Researcher: The target is ClpS, the ATP-dependent Clp protease adapter protein, from Spirochaetota.

Its sequence is: MSFGFSNDFSYSNEEEIEIQEPSLYNVIMHNDDYTTMEFVIFILKEVYNKSEDEAKEIMINIHTKGSGVAGTYIYDIAKTKLDQTNKLSEKNTYPLLCTIEELK

The starting 85-residue minibinder is: MSELERRVRRLLRGMSPEQRRLLAFLIAYFDAYAAYTDDMDALDGNTIDMIEYARELLGDEEARPLEEVIEAYREAIREERRRRQ

A model of the two together, with the target as the first chain:
Amino acid sequence: MSFGFSNDFSYSNEEEIEIQEPSLYNVIMHNDDYTTMEFVIFILKEVYNKSEDEAKEIMINIHTKGSGVAGTYIYDIAKTKLDQTNKLSEKNTYPLLCTIEELK
Amino acid sequence: MSELERRVRRLLRGMSPEQRRLLAFLIAYFDAYAAYTDDMDALDGNTIDMIEYARELLGDEEARPLEEVIEAYREAIREERRRRQ
């Protein structure tokens, strides 16, 4: 699916721009016995831009399935989100584990 | 040609090569993400992340024209999906 003026962008800018399909990455939150559900919902809303309902759904998946996808991004954005999550978790003394996994 | 399309073309002509390369990458990212999900709320959240990323790489002033194009692109996708309902 392409945007309606993608062709204009690619060639009207003079030189051919070789655009590689970007790899996508999941940020995975892992369940633990110490991090509160309220803190997980807070992080999902503040760092991952989830709505209240989306955050609750993800939190339930983390609790019931052992882990859940907090968001899907290019690597640089995923890393920034992970670092923000780790900073907040450390500040609040929670052992919340997050990992980044490439989407196939 | 719509007024939005004319504005976007004007913005593109004013961009540096670095701005154009990043924008091309972000549009490719948006297209990959849109192919991954039909959830418009997720696409809206992704747009916020793209704008923040552009600001981090280029600074607020240099990122501004990219933000305008990205927002125009998002609105075009939202309108197109609304018509298909």
């Amino acid at each position: 699916m392409s945007f309606g003026f993608s062709n204009d962008f690619s060639y009207s800018n003079e030189e051919e721009i070789e655009i590689q399909e970007p790899s996508l990455y999941n940020v995975i939150m892992h369940n633990d016995d110490y991090t509160t559900m309220e803190f997980v919902i807070f992080i999902l809303k503040e760092v991952y831009n989830k709505s209240e309902d989306e955050a609750k759904e993800i939190m339930i998946n983390i609790h019931t399935k052992g882990s859940g996808v907090a968001g899907t991004y290019i690597y640089d954005i995923a890393k920034t989100k992970l670092d923000q999550t780790n900073k907040l978790s450390e500040k609040n003394t929670y052992p919340l584990l997050c990992t980044i996994e490439e989407l196939k | 040609m719509s007024e939005l399309e004319r504005r976007v073309r004007r913005l593109l002509r004013g961009m540096s090569p670095e701005q154009r390369r990043l924008l091309a990458f972000l549009i490719a990212y948006f297209d990959a993400y849109a192919a991954y999900t039909d959830d418009m709320d997720a696409l809206d959240g992704n747009t916020i992340d793209m704008i923040e990323y552009a600001r981090e790489l280029l600074g607020d002033e240099e990122a501004r024209p990219l933000e305008e194009v990205i927002e125009a692109y998002r609105e075009a996708i939202r309108e197109e999906r609304r018509r298909r309902q």

Where do they meet?

Modeller: The site includes a largely nonpolar patch around target Pro22, Leu24, Tyr73, Ile74 and Ile77, bordered by Asn49, Thr72, Asp76 and Lys81, plus the target's N-terminal stretch. Every structure and outcome here is computed, not measured.

Researcher: Taking the starting binder as the template, is the variant with Arg13→Glu and Pro65→Leu worse at binding?

Modeller: No, it is predicted to be about equivalent, so the template stays. Neither loop position 13 nor position 65 in helix 4 holds a steady target contact, before or after.

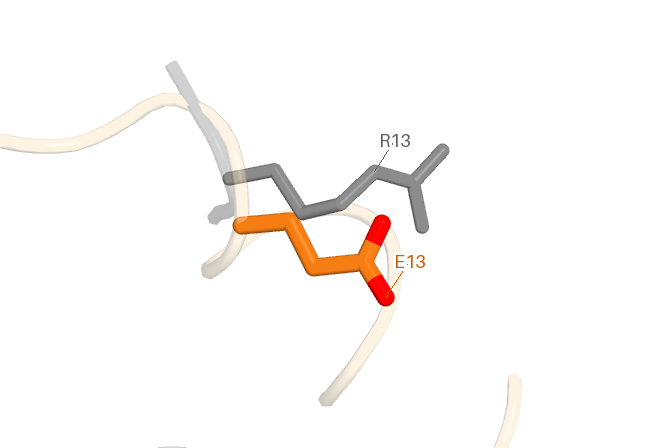
Binder Arg13→Glu, with the old side chain gray and the new orange; target residues, blue in close-ups, are too distant to appear. In every panel, a dashed line is a polar contact in that particular model; the text goes by what most predictions agree on, which may be fewer bonds.

Researcher: Are Arg20→Trp and Tyr53→Phe expected to enhance or reduce affinity?

Modeller: They are expected to reduce it greatly, and are dropped. Binder Arg20, in helix 2, has no steady partner, whereas Tyr53 in helix 3 lies against target Ile74, Asp76 and Ile77 and hydrogen-bonds to Asp76. Losing its hydroxyl may matter, but the variant cannot be placed reliably, and the bulky tryptophan could share the blame.

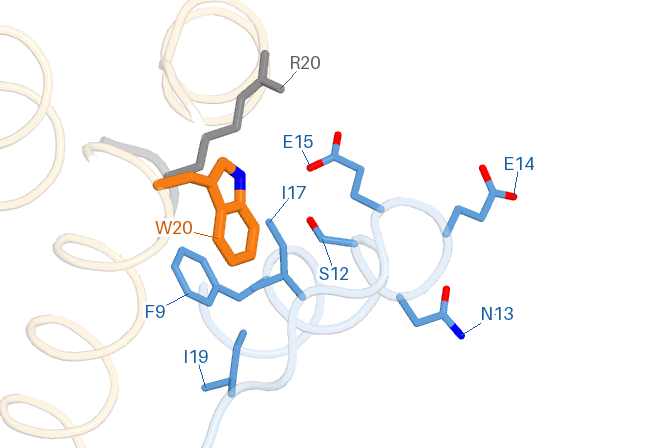
Binder Arg20→Trp, with target residues including Phe9, Asn13, Glu14 and Ile17.

Researcher: Evaluate Tyr36→Arg with Gly45→His: better binder, worse, or equivalent?

Modeller: A far better binder by prediction, and the new template. In helix 2, Arg36 keeps tyrosine's contacts with target Thr72 and Leu103. In helix 3, His45 rests against target Asn49, which glycine only grazes, so it may fill a gap. Binder Tyr33 loses its packing against target Thr72, and binder Asp49 its hydrogen bond to target Asn49. Neither mutation can take sole credit.

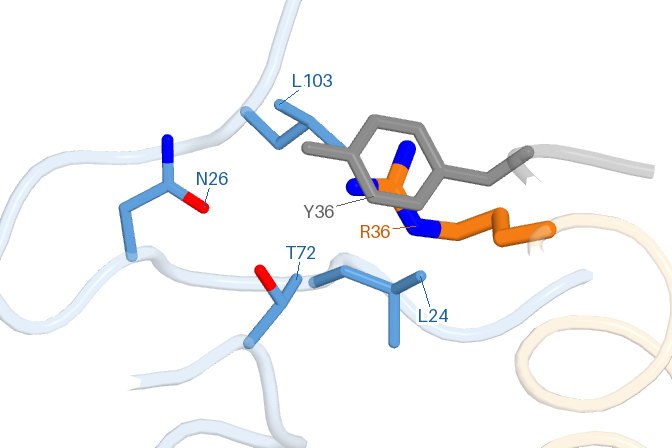
Binder Tyr36→Arg, with target Leu24, Asn26, Thr72 and Leu103.

Researcher: Which way does affinity move with His45→Gly and Asp49→Glu?

Modeller: Predicted affinity moves sharply downward, so the template stands. Glycine gives up the contact with target Asn49. Binder Glu49, in helix 3, keeps the salt bridge to target Lys81, hydrogen-bonds to target Asn49 and trades target Ile77 for Tyr73. Preserving the charge is evidently not enough in this pair.

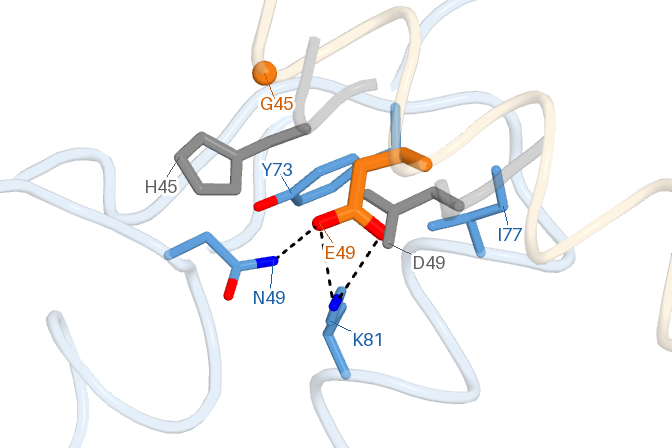
Binder Asp49→Glu and His45→Gly, with target Asn49, Tyr73, Ile77 and Lys81.

Researcher: How do Val8→Leu and Leu23→Ala alter recognition?

Modeller: Modelled recognition worsens greatly, and neither is kept. In helix 1, Leu8 only brushes target Phe5, where valine sits snugly. In helix 2, Ala23 loses leucine's contact with target Phe9. The lost hydrophobic packing plausibly outweighs gains elsewhere, including a salt bridge from binder Arg20 to target Glu14.

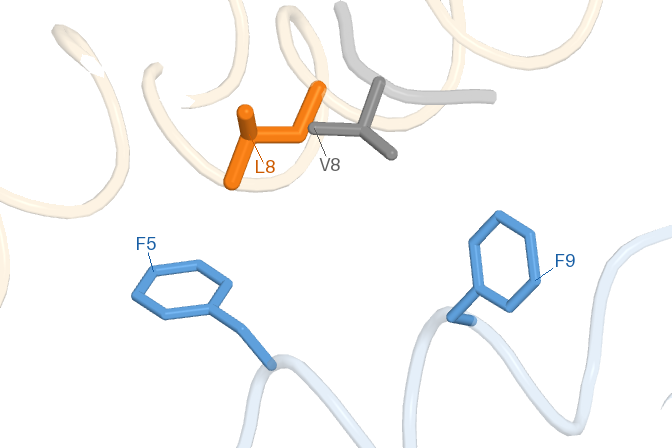
Binder Val8→Leu, with target Phe5 and Phe9.

Researcher: Does the variant with Val8→Ile and Arg20→Ile bind worse than the template?

Modeller: No, binding is predicted to be about the same, and the template stays. Ile8, beta-branched like valine, still meets target Phe5. Ile20 swaps a glancing contact with target Asn13 for packing against Ile17, without evident net benefit.

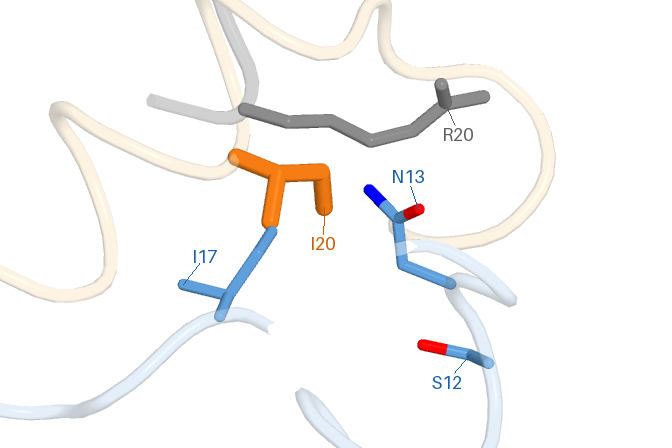
Binder Arg20→Ile, with target Ser12, Asn13 and Ile17.

Researcher: Should Ser16→Glu with Tyr33→Phe enhance or reduce affinity?

Modeller: The pair is expected to enhance it, and joins the template. Loop position 16 has no steady partner either way. In helix 2, Tyr33 skims target Thr72, while Phe33 settles against target Tyr73, suggesting that a plain aromatic ring suits this spot. Binder Arg20 also gains a salt bridge to target Glu14, so the cause is uncertain.

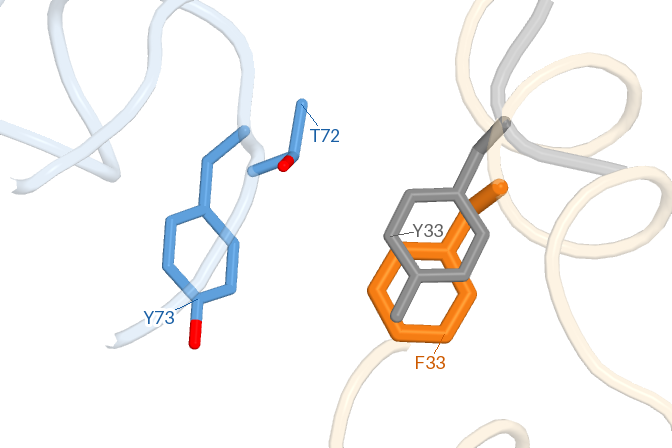
Binder Tyr33→Phe, with target Thr72 and Tyr73.

Researcher: How do you rate Arg36→His with Val69→Thr: better, worse, or equivalent?

Modeller: Far worse in predicted binding, so both are discarded. In this template, Arg36 touches and hydrogen-bonds to target Thr72; histidine meets target Leu103 instead, perhaps lacking the reach for that bond. In helix 4, Thr69 loses valine's faint contact with target Phe9. Binder Ala28 and Tyr29 also lose their hold on target Pro22.

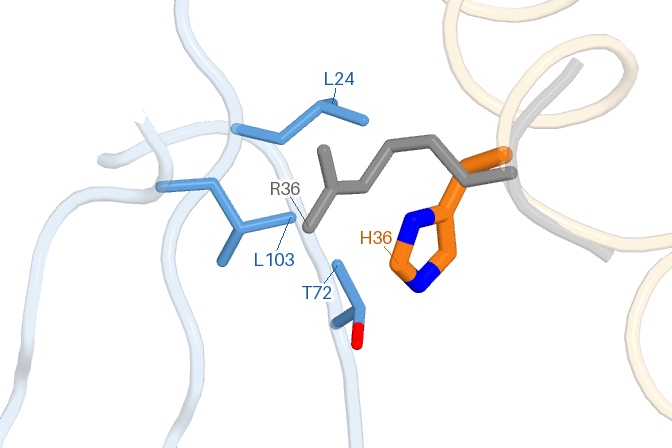
Binder Arg36→His, with target Leu24, Thr72 and Leu103, the old binder overlaid on the new pose.

Researcher: Where does affinity go with Asp49→Gly and Glu80→Arg?

Modeller: Steeply downward in the prediction, leaving the template unchanged. Binder Asp49 lies against target Ile77 and pairs with target Lys81, while Glu80 in helix 4 has no steady partner. The variant has no dependable placement. Glycine removes the charge and may loosen helix 3, making it the likelier cause.

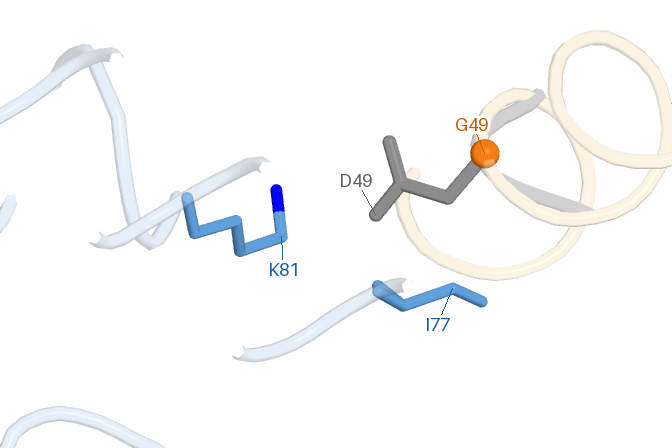
Binder Asp49→Gly, with target Ile77 and Lys81, the variant overlaid on the earlier pose.

Researcher: What do Leu12→Ile and Val69→Arg do to recognition?

Modeller: Predicted recognition improves, and both enter the template. Position 12, in helix 1, moves from target Asp8 and Phe9 to Ile17, while Arg69 loses valine's light touch on target Phe9. The binder shifts, bringing its Leu4, Glu5 and Val8 onto target Ile19. Covering these two isoleucines may explain the gain, though either mutation could drive the shift.

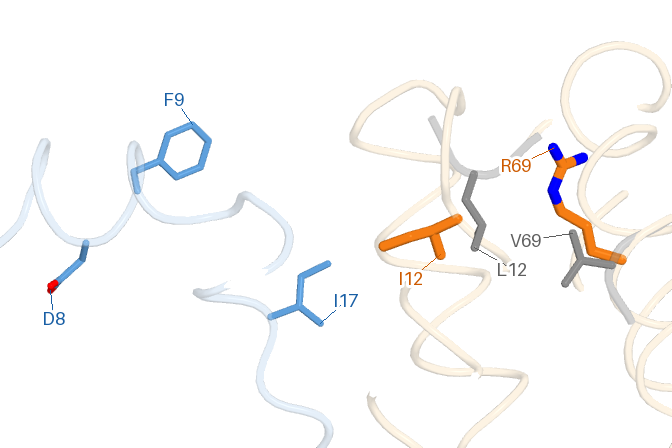
Binder Leu12→Ile and Val69→Arg, with target Asp8, Phe9 and Ile17.

Researcher: Is the variant with Arg7→Glu and Leu57→Lys a worse binder?

Modeller: Yes, it is predicted to be worse, and is set aside. Position 7, in helix 1, has no steady target contact in either form. In helix 3, Lys57 makes a salt bridge to target Asp76 where leucine has no partner, but binder Arg36 loses its packing against target Thr72. An added charge pair need not bring a net gain.

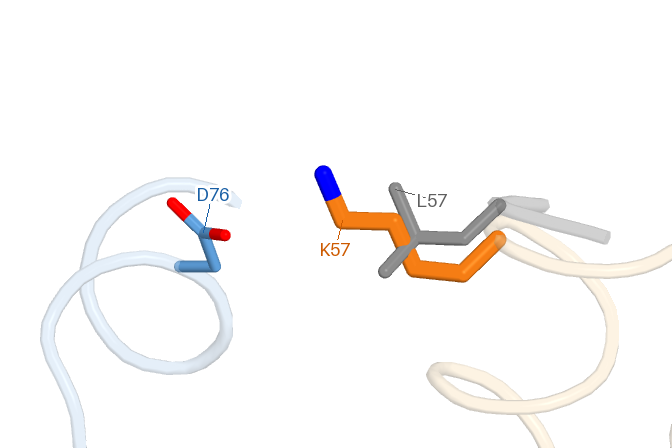
Binder Leu57→Lys, with target Asp76.

Researcher: Is Arg20→Ala with Leu57→Lys likely to be affinity-enhancing or affinity-reducing?

Modeller: It is expected to be reducing, so the template holds. Arg20 has no steady partner in this template, and alanine only grazes target Asn13 and Ile17. Lys57 again pairs with target Asp76. These contacts do not explain the decline; the shared lysine is suspect, but never appears alone.

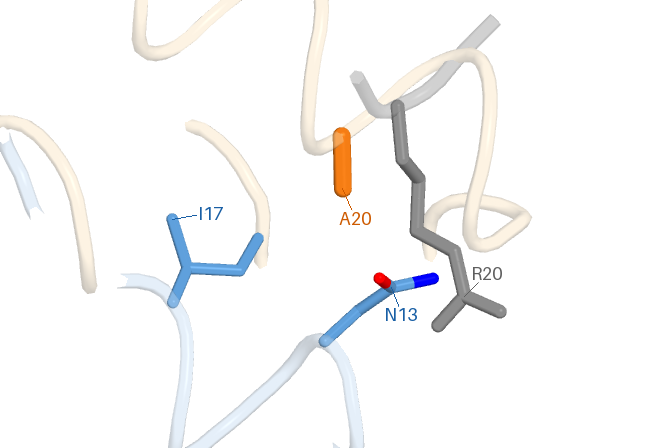
Binder Arg20→Ala, with target Asn13 and Ile17.

Researcher: Evaluate Leu26→Val with His45→Thr: better, worse, or equivalent?

Modeller: A far worse binder as modelled, and not retained. In helix 2, Val26 loses leucine's marginal contact with target Ile74, while Thr45 still meets target Asn49. The binder shifts and gains other contacts, but its Tyr29 loses packing against target Ile77, and its Arg36 against target Thr72. The smaller side chains may seat the helices less well.

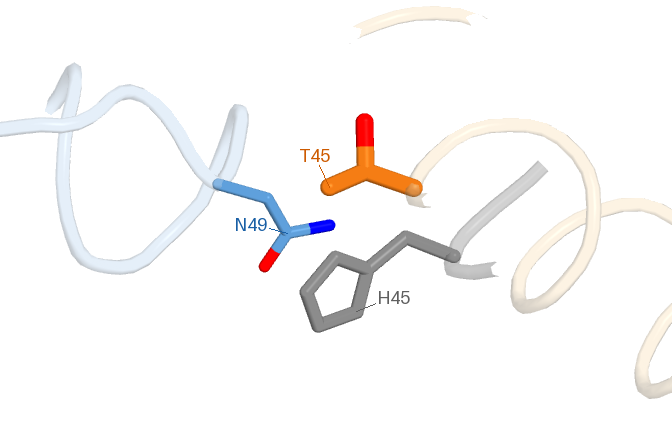
Binder His45→Thr, with target Asn49.

Researcher: Which direction does affinity take with Phe25→Glu and Asp49→Asn?

Modeller: Computed affinity falls a long way, and the template stays. No reliable bound arrangement emerges. Phe25, in helix 2, covers target Pro22 and Ile74, a nonpolar surface that probably suits glutamate poorly. Asparagine lacks the charge for the salt bridge to target Lys81. Either change could be responsible.

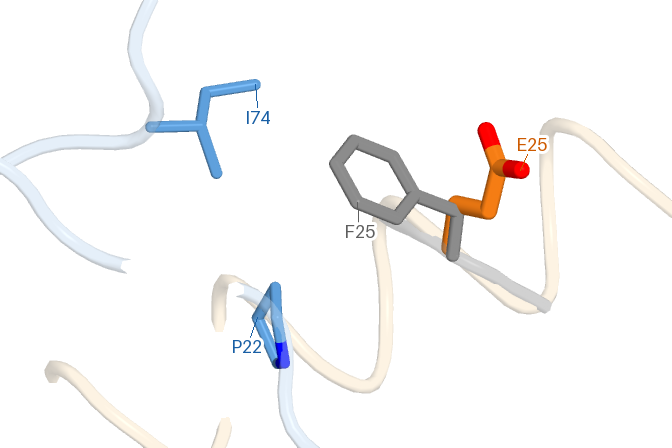
Binder Phe25→Glu, with target Pro22 and Ile74, the variant overlaid on the earlier pose.

Researcher: How does recognition change with Arg9→Leu and Ala24→Leu?

Modeller: It is predicted to worsen, so neither carries forward. In helix 1, Arg9 lies along target Glu15 and hydrogen-bonds to its backbone; leucine's side chain cannot make that bond and meets target Ile17. In helix 2, Leu24 reaches target Phe9, whereas alanine skims Ile19. The binder shifts and its Glu5 leaves target Ile19, so the new packing may not repay the losses.

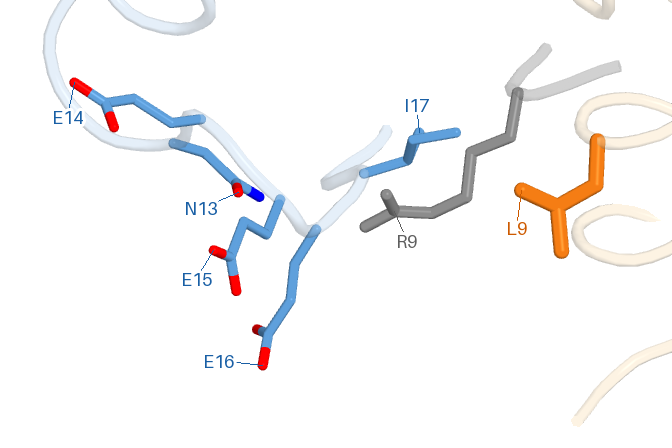
Binder Arg9→Leu, with target Asn13 through Ile17.

Researcher: Does the variant with Glu5→Met and Arg36→Thr bind worse?

Modeller: Yes, far worse according to the prediction, and it is dropped. In helix 1, Met5 keeps glutamate's contact with target Ile19. Thr36 loses both the packing and the hydrogen bond with target Thr72. As with histidine, a shorter side chain there seems the likelier problem.

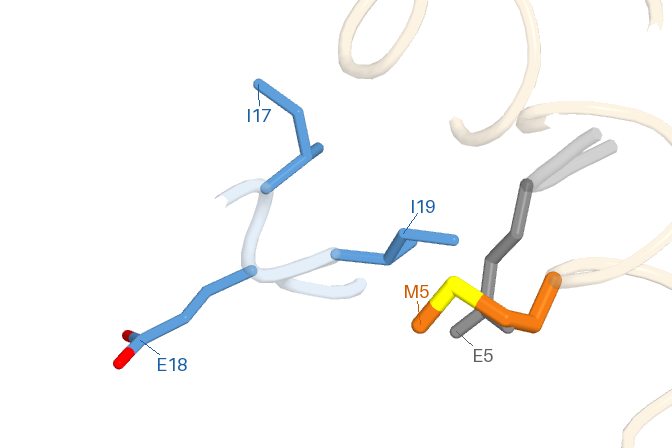
Binder Glu5→Met, with target Ile17, Glu18 and Ile19.

Researcher: Which design is best overall?

Modeller: The one carrying Leu12→Ile, Ser16→Glu, Tyr33→Phe, Tyr36→Arg, Gly45→His and Val69→Arg. It is predicted to bind far better than the start, with a confidently modelled interface.

Its sequence is: MSELERRVRRLIRGMEPEQRRLLAFLIAYFDAFAARTDDMDALDHNTIDMIEYARELLGDEEARPLEERIEAYREAIREERRRRQ

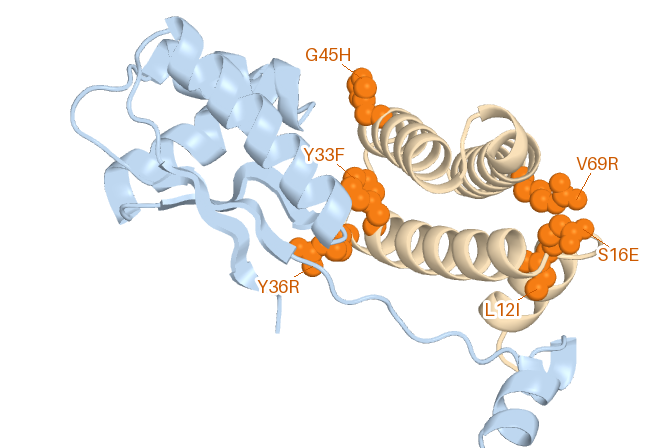
The final complex, with the target pale blue, the binder pale orange and side chains that differ from the start as orange spheres.

Researcher: What does this target want from a binder?

Modeller: The predictions favor aromatic residues over the nonpolar patch: binder Phe25 on target Pro22 and Ile74, Tyr29 on target Leu24, Tyr73, Ile74 and Ile77, and Phe33 on target Tyr73. Around it, they favor a long hydrogen-bond donor, Arg36, at target Thr72; His45 against target Asn49; a short acid, binder Asp49, at target Lys81; and Tyr53 hydrogen-bonded to target Asp76. Helix 1 does best covering target Ile17 and Ile19 with mostly aliphatic side chains, while its Arg9 holds the backbone of target Glu15.

They disfavor shortening binder positions 36 or 45, replacing binder Asp49, putting an acid at 25 or adding lysine at 57. Because the mutations come in pairs, each single-position preference remains an inference.